# Editing a Minibinder Against a Pentatricopeptide Repeat Protein

The starting design is a 72-residue minibinder whose two helices lie against a mostly helical surface of its target, a pentatricopeptide repeat-containing protein from flowering plants (Mesangiospermae).

Target sequence: MRLQGRKPDAGLFGKLIVGLCDAGRAVEAANYLDEMVLAGIEPNRVTWSLHARINNSVLTALCAKGELDRAFRMYQSTRTRSISTEPATFHLLVESFSKTNNIEKAAHVMLDMLAERCIPEQETWDVVISGYWSKKKVRQEAEETWNQLAVS

Starting design: MKKLDKEEEDLIDDFAKQMEKIQKKAKKNGTVEDSEFEKAKKILKRIVDFFAQEFKKEKKKKKKEKKKKKKK

In silico complex, binder last:
């Protein structure tokens, strides 16, 4: 349905998007965020913080729903557009990628956190370290099994 | 391979130590020098690169082992 009359503004899109995130409808929230960008609704000095909150709310909702490929693509877009990432969103992204065994993406986000001088919570960087230890252990177990079969 | 495993373990331990140092400084001083963040980034970047290189090396080893078996 097309909106007749006045153009939608960031306030209208923001309320809709946050409402969809609160309802667990993360993919719909992301689609409306894309429409906001395509409509040319850009932050100005007064609404800059609102645009950052909208983007961080959508990233949070996508992570909660397990839409991690979409979350990473949106994260990268947010970085390219210089929209700030809230500390809580950084932590959530790292944890979400680590828990789903995507340590490479988790490390990518953590490098960005450190570049912005955002201090990771101990729990957050512990998860990345544990992820790399787990990958190393799996690799070592496969090599040990392979070596035993080759010798026999 | 044991040499590579030890180097990997050292990098992971170094990252953990550097992150602990950053946390302690943040709690004590409220701020942390940029150089400490840069150190953490370098170590993490090396861990990322090391894991990427290990995958490539395992491919090369499998090729060499196939060549050895062929010659027998």
């Amino acid at each position: 349905m097309r909106l007749q009359g006045r153009k939608p503004d960031a306030g209208l899109f923001g309320k809709l998007i946050v409402g969809l995130c609160d309802a667990g409808r993360a993919v719909e929230a992301a689609n409306y965020l894309d429409e906001m960008v395509l409509a040319g609704i850009e932050p100005n000095r007064v609404t800059w913080s609102l645009h950052a909150r909208i983007n961080n709310s959508v990233l949070t909702a996508l992570c909660a729903k397990g839409e991690l490929d979409r979350a990473f693509r949106m994260y990268q877009s947010t970085r390219t557009r210089s929209i700030s990432t809230e500390p809580a969103t950084f932590h959530l992204l790292v944890e979400s990628f680590s828990k789903t065994n995507n340590i490479e993406k988790a490390a990518h986000v953590m490098l960005d956190m450190l570049a912005e001088r955002c201090i990771p919570e101990q729990e957050t960087w512990d998860v990345v370290i544990s992820g790399y230890w787990s990958k190393k252990k799996v690799r070592q177990e496969a090599e040990e099994t392979w070596n035993q079969l080759a010798v026999s | 391979m044991k040499k590579l495993d030890k180097e990997e373990e050292d990098l992971i331990d170094d990252f953990a130590k550097q992150m602990e140092k950053i946390q302690k400084k943040a709690k004590k001083n409220g701020t942390v020098e940029d150089s400490e963040f840069e150190k953490a980034k370098k170590i993490l970047k090396r861990i990322v690169d090391f894991f990427a290189q290990e995958f490539k090396k395992e491919k090369k080893k499998k090729k060499k082992e196939k060549k050895k078996k062929k010659k027998k």

Binder F15, M19, F37 and L44 cover a hydrophobic patch that includes target M110, L111, L114 and W125. Salt bridges flank it: binder E8 and E9 pair with target R139 and K136, and binder D34 and E38 with target R117.

All structures and effects on binding described here come from a prediction model, not from experiments. Each design edits the best binder so far, called the reference, and is compared with it.

## 1. Positions 8, 19, 38 and 41

Binder E8 and E38 pair with target R139 and R117, M19 touches target L114, P120 and W125, and K41 lies across target L111, L114 and A115. What follows from E to Y at position 8, M to L at 19, E to S at 38 and K to L at 41?

Prediction: The calculation strongly disfavors this design and cannot place it reliably on the target. Losing salt bridges on both flanks may contribute, though no edit is isolated.

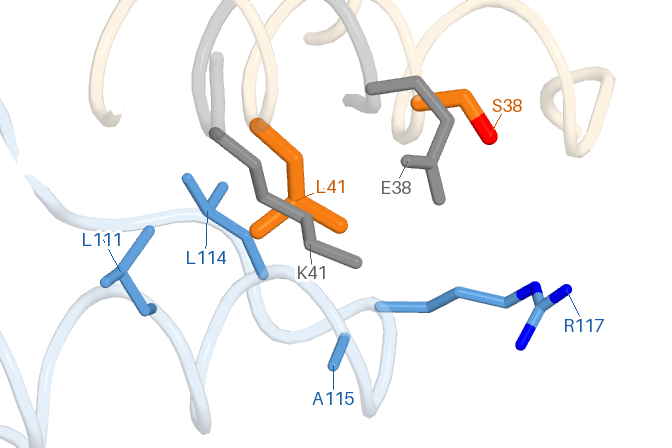
K to L at 41 and E to S at 38 near target L111, L114 and R117, with old side chains gray, new ones orange and target residues blue. The close-ups each come from a single predicted structure, whose polar contacts are dashed; the text follows the consensus of the predictions, so the two can differ.

## 2. Position 44

Binder L44 nestles against target A107, M110 and L111. How does L to Y at position 44 fare?

Prediction: Binding is far less likely, by the model, and no dependable arrangement emerges. Tyrosine's bulky ring and polar hydroxyl probably fit this hydrophobic spot poorly.

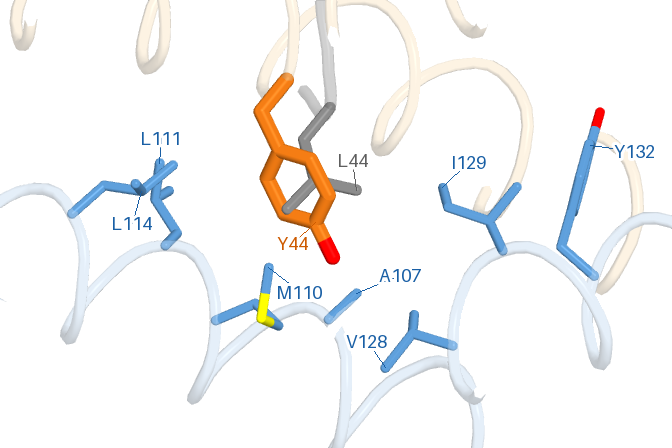
L to Y at 44, among target A107, M110, L111 and Y132.

## 3. Positions 20, 40, 51 and 58

Binder E20 touches target W125, A40 meets target L114, F51 rests on target Y132 and K135, and E58 grazes target R139. What comes of E to L at position 20, A to L at 40, F to Y at 51 and E to Y at 58?

Prediction: The combination is heavily disfavored by the calculation, and its placement is uncertain. Leucine may crowd the space alanine occupied, but any of these edits could be responsible.

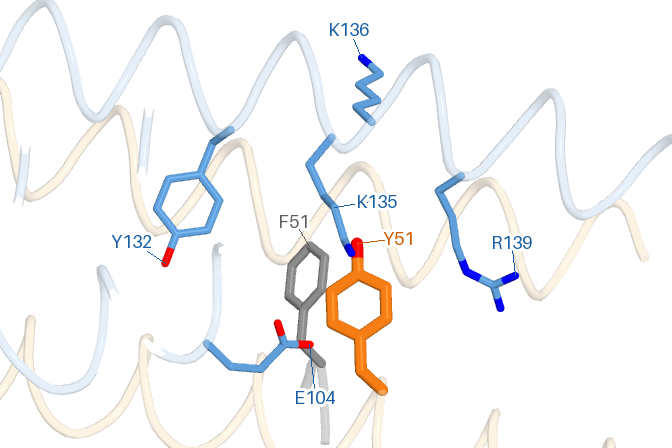
F to Y at 51, near target Y132, K135 and R139.

## 4. Position 51

The ring of binder F51 lies against target Y132 and K135. What does F to Q at position 51 do?

Prediction: This design is favored by the calculation and becomes the reference. Q51 keeps both neighbors, and binder A16 gains contact with target I129. A flexible, polar amide may suit this lysine-lined edge better than a ring does.

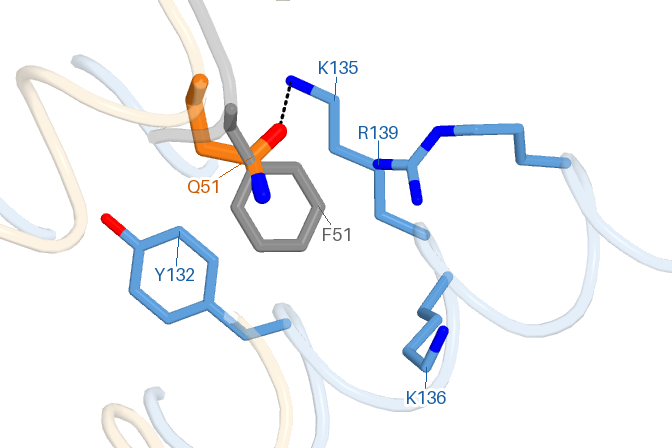
F to Q at 51, beside target Y132 and K135.

## 5. Positions 5, 9, 41 and 48

Binder D5 now only brushes target K136 and Q140, as V48 does target A107 and Y132. Binder E9 pairs with target K136, and K41 spans target L111, L114 and A115. What happens with D to E at position 5, E to Q at 9, K to A at 41 and V to A at 48?

Prediction: By the model, binding is about as likely as before, so the reference stays. Q9 loses the salt bridge but still touches target W133, E5 approaches the like-charged target E143, and both alanines make only faint contact. Removing K41's charge near target R117 may offset the losses.

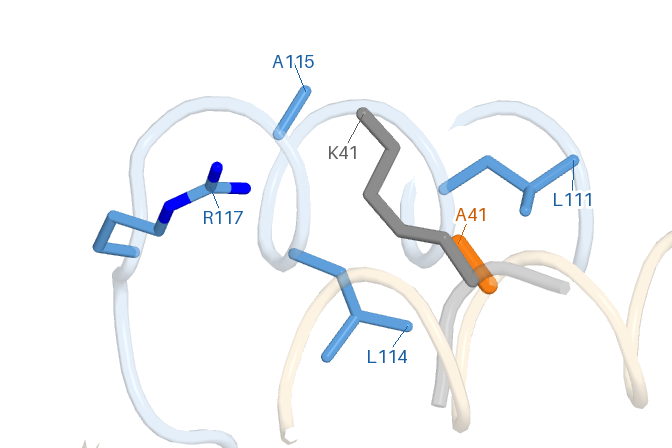
K to A at 41, facing target L111, L114, A115 and R117.

## 6. Position 8

Binder E8 leans on target K136 and forms a salt bridge with target R139. What is the effect of E to Q at position 8?

Prediction: The design is less likely to bind, by the model. Q8 hydrogen-bonds to target R139, and the salt bridge passes to binder D5. Since glutamine is close to glutamate in shape, the charge at position 8 probably matters.

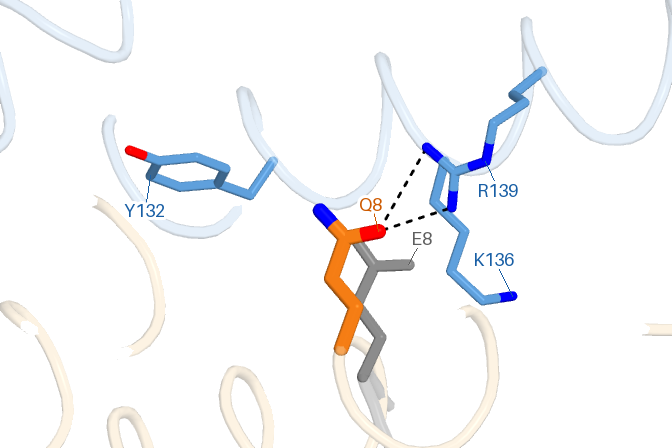
E to Q at 8, near target Y132, K136 and R139.

## 7. Position 12

Binder I12 sits against the rings of target Y132 and W133. How does I to L at position 12 compare?

Prediction: The calculation has no clear preference, and the reference is kept. L12 touches the same rings, which suggests that either branched hydrophobic side chain serves.

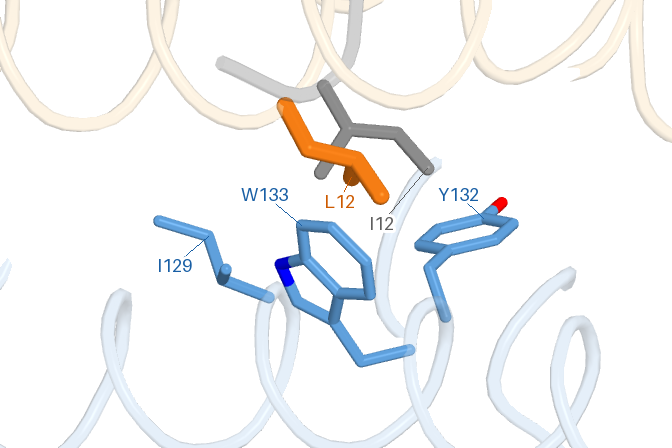
I to L at 12, beside target I129, Y132 and W133.

## 8. Position 65

Binder E65 has no lasting contact with the target. What results from reversing its charge, E to K at position 65?

Prediction: The edit is neither favored nor disfavored by the calculation, leaving the reference in place. K65 also finds no stable partner, probably explaining the indifference.

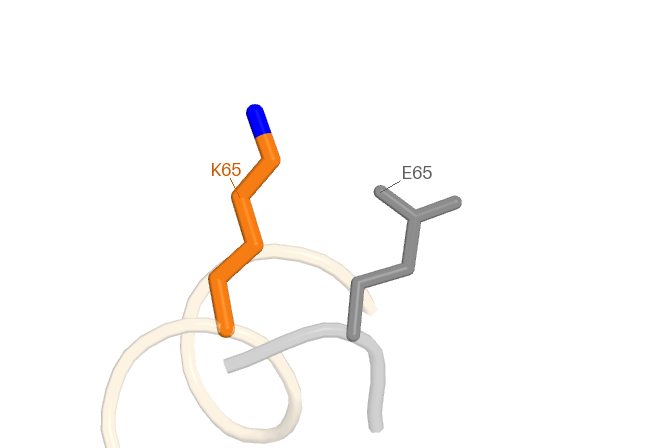
E to K at 65, with no target residue near enough to show.

## 9. Positions 19, 54, 62 and 65

Binder M19 touches target L114, P120 and W125, while binder E54, K62 and E65 lack regular partners. What follows from M to G at position 19, E to L at 54, K to F at 62 and E to K at 65?

Prediction: Binding is more likely, by the model, and all four edits enter the reference. G19 only grazes target W125, but binder F15, I22 and Q23 now gather against that ring as binder E20 leaves it. L54 reaches target R139, K65 meets target W146, and F62 stays unengaged. Removing methionine may let the helix settle around the tryptophan, though the new contacts along the second helix could matter as much.

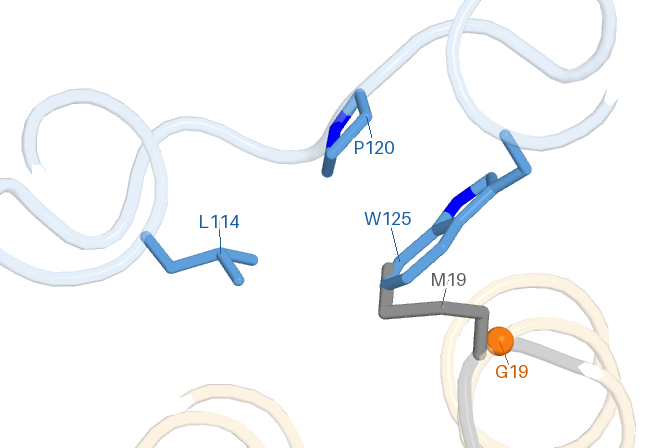
M to G at 19, near target L114, P120 and W125.

## 10. Positions 16, 19, 41 and 47

Binder A16 touches target I129, G19 skims target W125, K41 covers target L111, L114 and A115, and I47 meets target Y132. What comes of A to G at position 16, G to L at 19, K to F at 41 and I to W at 47?

Prediction: This design is much less likely to bind, by the model. L19 reaches target P120, Q122 and W125, and W47 spreads across target I103, W125, V128 and Y132. F41 keeps the target leucines, but G16 leaves target I129, and binder E8 trades its bridge from target R139 to K136. The added bulk may shift the whole binder, so new contacts need not mean a better fit.

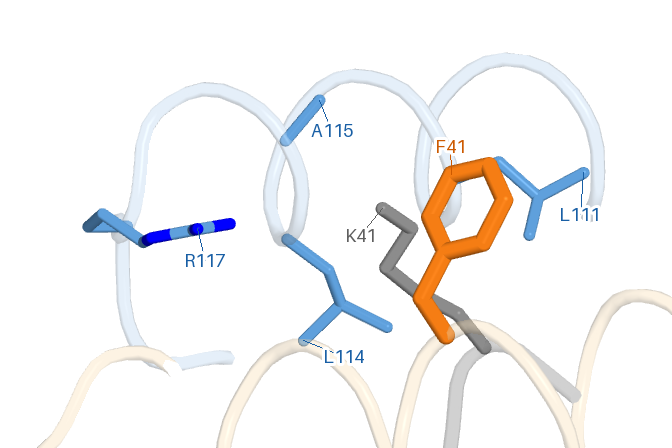
K to F at 41, facing target L111, L114, A115 and R117.

## 11. Position 34

Binder D34 forms a salt bridge with target R117. What does D to T at position 34 change?

Prediction: The modelled likelihood of binding holds about level, and the reference stands. T34 still touches target R117, but its bridge is gone, as is that of binder E38. These charge pairs apparently contribute little.

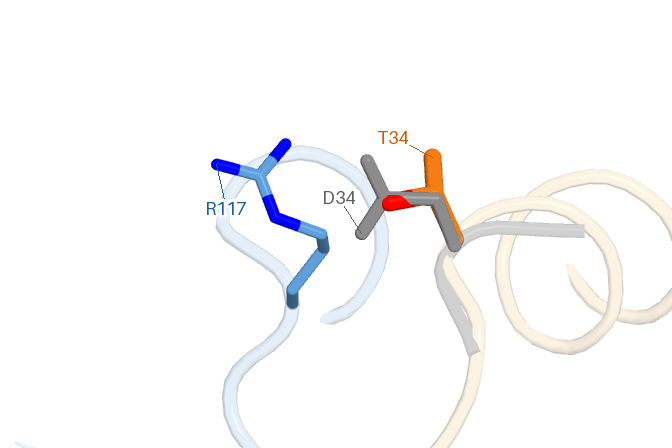
D to T at 34, beside target R117.

## 12. Position 44

Binder L44 now contacts target A107, M110, L111 and Y132. How does L to F at position 44 fare?

Prediction: The calculation disfavors it. F44 keeps those neighbors and adds target V128, while binder A16 loses target I129. Taken with the tyrosine result, this suggests that an aromatic ring fits the site less well than leucine, even without a hydroxyl.

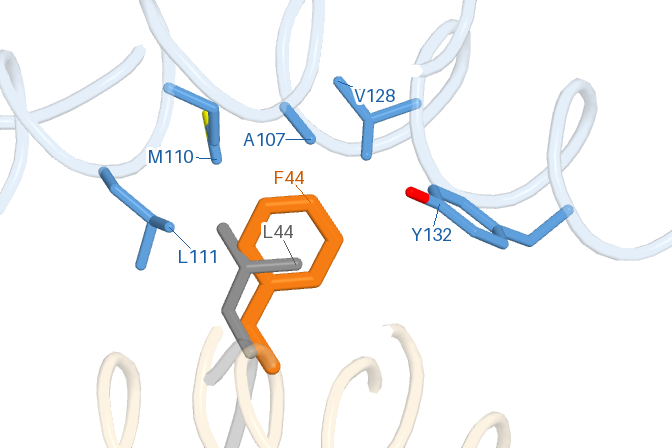
L to F at 44, among target A107, M110, L111, V128 and Y132.

## 13. Position 41

Binder K41 stretches over target L111, L114 and A115, with its charge near target R117. What happens with K to A at position 41 alone?

Prediction: Binding is roughly as likely, by the model, and the edit is not kept. A41 retains only target L114, while binder F37 gains target C118 and binder A40 gains target W125. These gains and reduced repulsion may balance the lost packing.

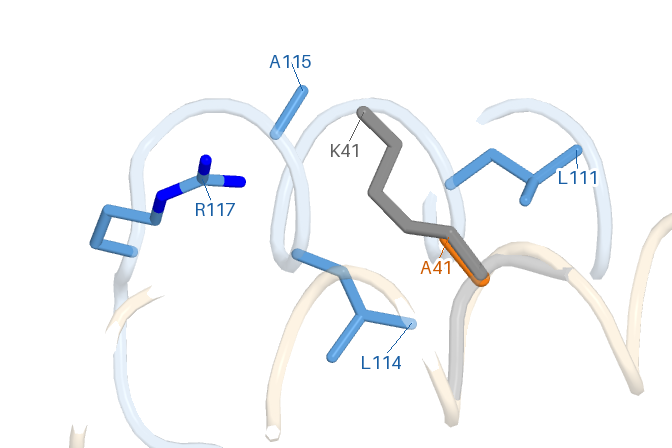
K to A at 41, near target L111, L114, A115 and R117.

## 14. Positions 5, 13, 32 and 51

Binder D5 touches target K136, D13 brushes target W133, V32 in the loop meets target I119, and Q51 lies on target Y132 and K135. What results from D to E at position 5, D to H at 13, V to A at 32 and Q to I at 51?

Prediction: The set is disfavored by the calculation. I51 adds target I103, but E5 and H13 have no stable partners, and A32 scarcely reaches target I119. Binder E8 loses its bridge to target R139, and binder E9 its packing against target W133 and K136. Disturbing that acidic stretch may be the cost, though no single edit can be blamed.

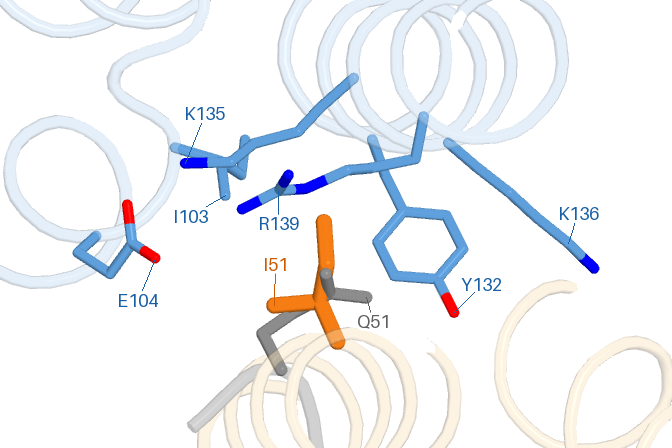
Q to I at 51, near target I103, Y132 and K135.

## 15. Positions 1, 9, 15 and 41

Binder M1 grazes target E143, E9 pairs with target K136, F15 rests on target M110, W125 and I129, and K41 lies on target L111, L114 and A115. What follows from M to L at position 1, E to N at 9, F to K at 15 and K to R at 41?

Prediction: By the model, binding becomes far less likely, with no trustworthy bound structure. Putting a charged lysine into the hydrophobic center is the chief suspect, although it is not tested alone.

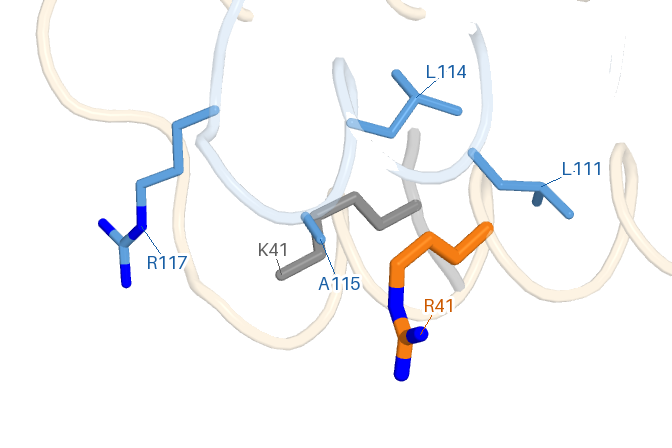
K to R at 41, facing target L111, L114, A115 and R117.

## 16. Positions 13, 38, 41 and 56

Binder D13 skims target W133, E38 pairs with target R117, K41 crosses target L111, L114 and A115, and K56 has no consistent partner. What comes of D to N at position 13, E to D at 38, K to A at 41 and K to I at 56?

Prediction: The calculation favors neither design, so the reference remains. N13 still skims target W133, D38 preserves the bridge, A41 touches target L114, and I56 stays free. The edits seem to spare the essential contacts.

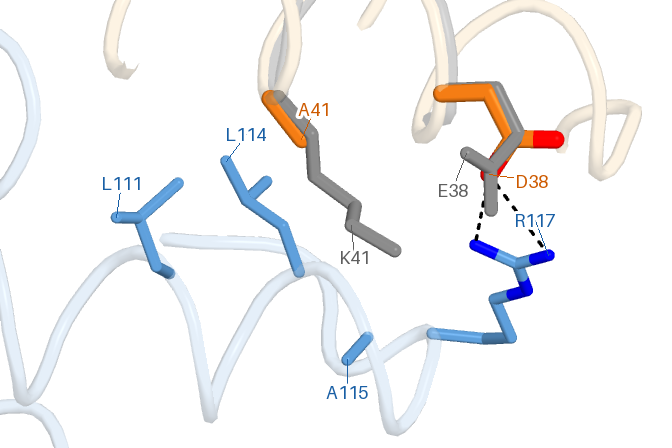
K to A at 41 and E to D at 38, near target L111, L114 and R117.

## 17. Position 38

Binder E38 lies against target R117 and pairs with its charge. What is the effect of E to A at position 38?

Prediction: The design is about equally likely to bind, by the model, and the reference is unchanged. A38 loses contact with the target, while binder F37 gains target C118 and binder K65 hydrogen-bonds to target N147. This salt bridge again appears dispensable.

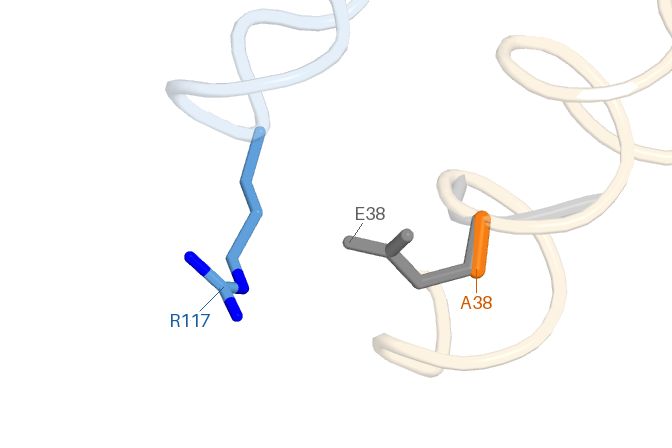
E to A at 38, beside target R117.

## What this target wants

The best design overall is design 9, which is far more likely to bind than the start, by the model. It carries F to Q at position 51 from design 4, plus M to G at 19, E to L at 54, K to F at 62 and E to K at 65.

Final design: MKKLDKEEEDLIDDFAKQGEKIQKKAKKNGTVEDSEFEKAKKILKRIVDFQAQLFKKEKKKFKKKKKKKKKK

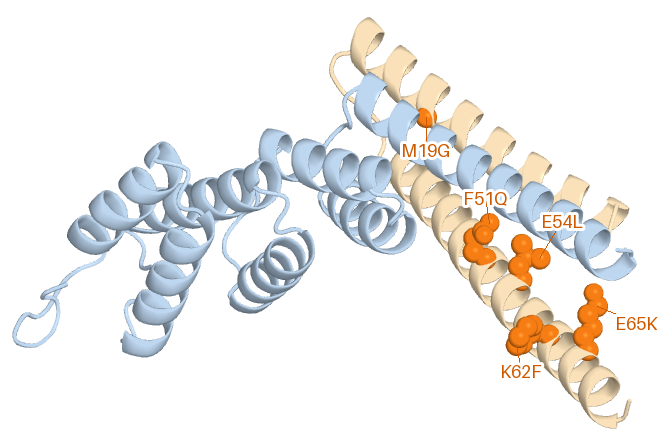
The final complex, with the target pale blue, the binder pale orange and side chains that differ from the start as orange spheres.

The predictions favor a hydrophobic center with closely matched sizes. Binder F15 covers target M110, W125 and I129, binder F37 covers target L114 and I119, and leucine at 44 fits against target A107, M110, L111 and Y132. Either isoleucine or leucine serves at 12.

At the target's basic edge, the predictions favor glutamate at binder position 8, paired with target R139, and glutamine over phenylalanine at 51. Binder G19, L54, F62 and K65 are favored as a group, with no individual credit established. Around target R117 there is more freedom, since binder positions 34, 38 and 41 each accept a small neutral residue.

The changes to avoid are an aromatic ring at 44 and loss of the charge at 8. On the weaker evidence of combined edits, the predictions also argue against a charge at 15 and added bulk at 19, 40 or 47.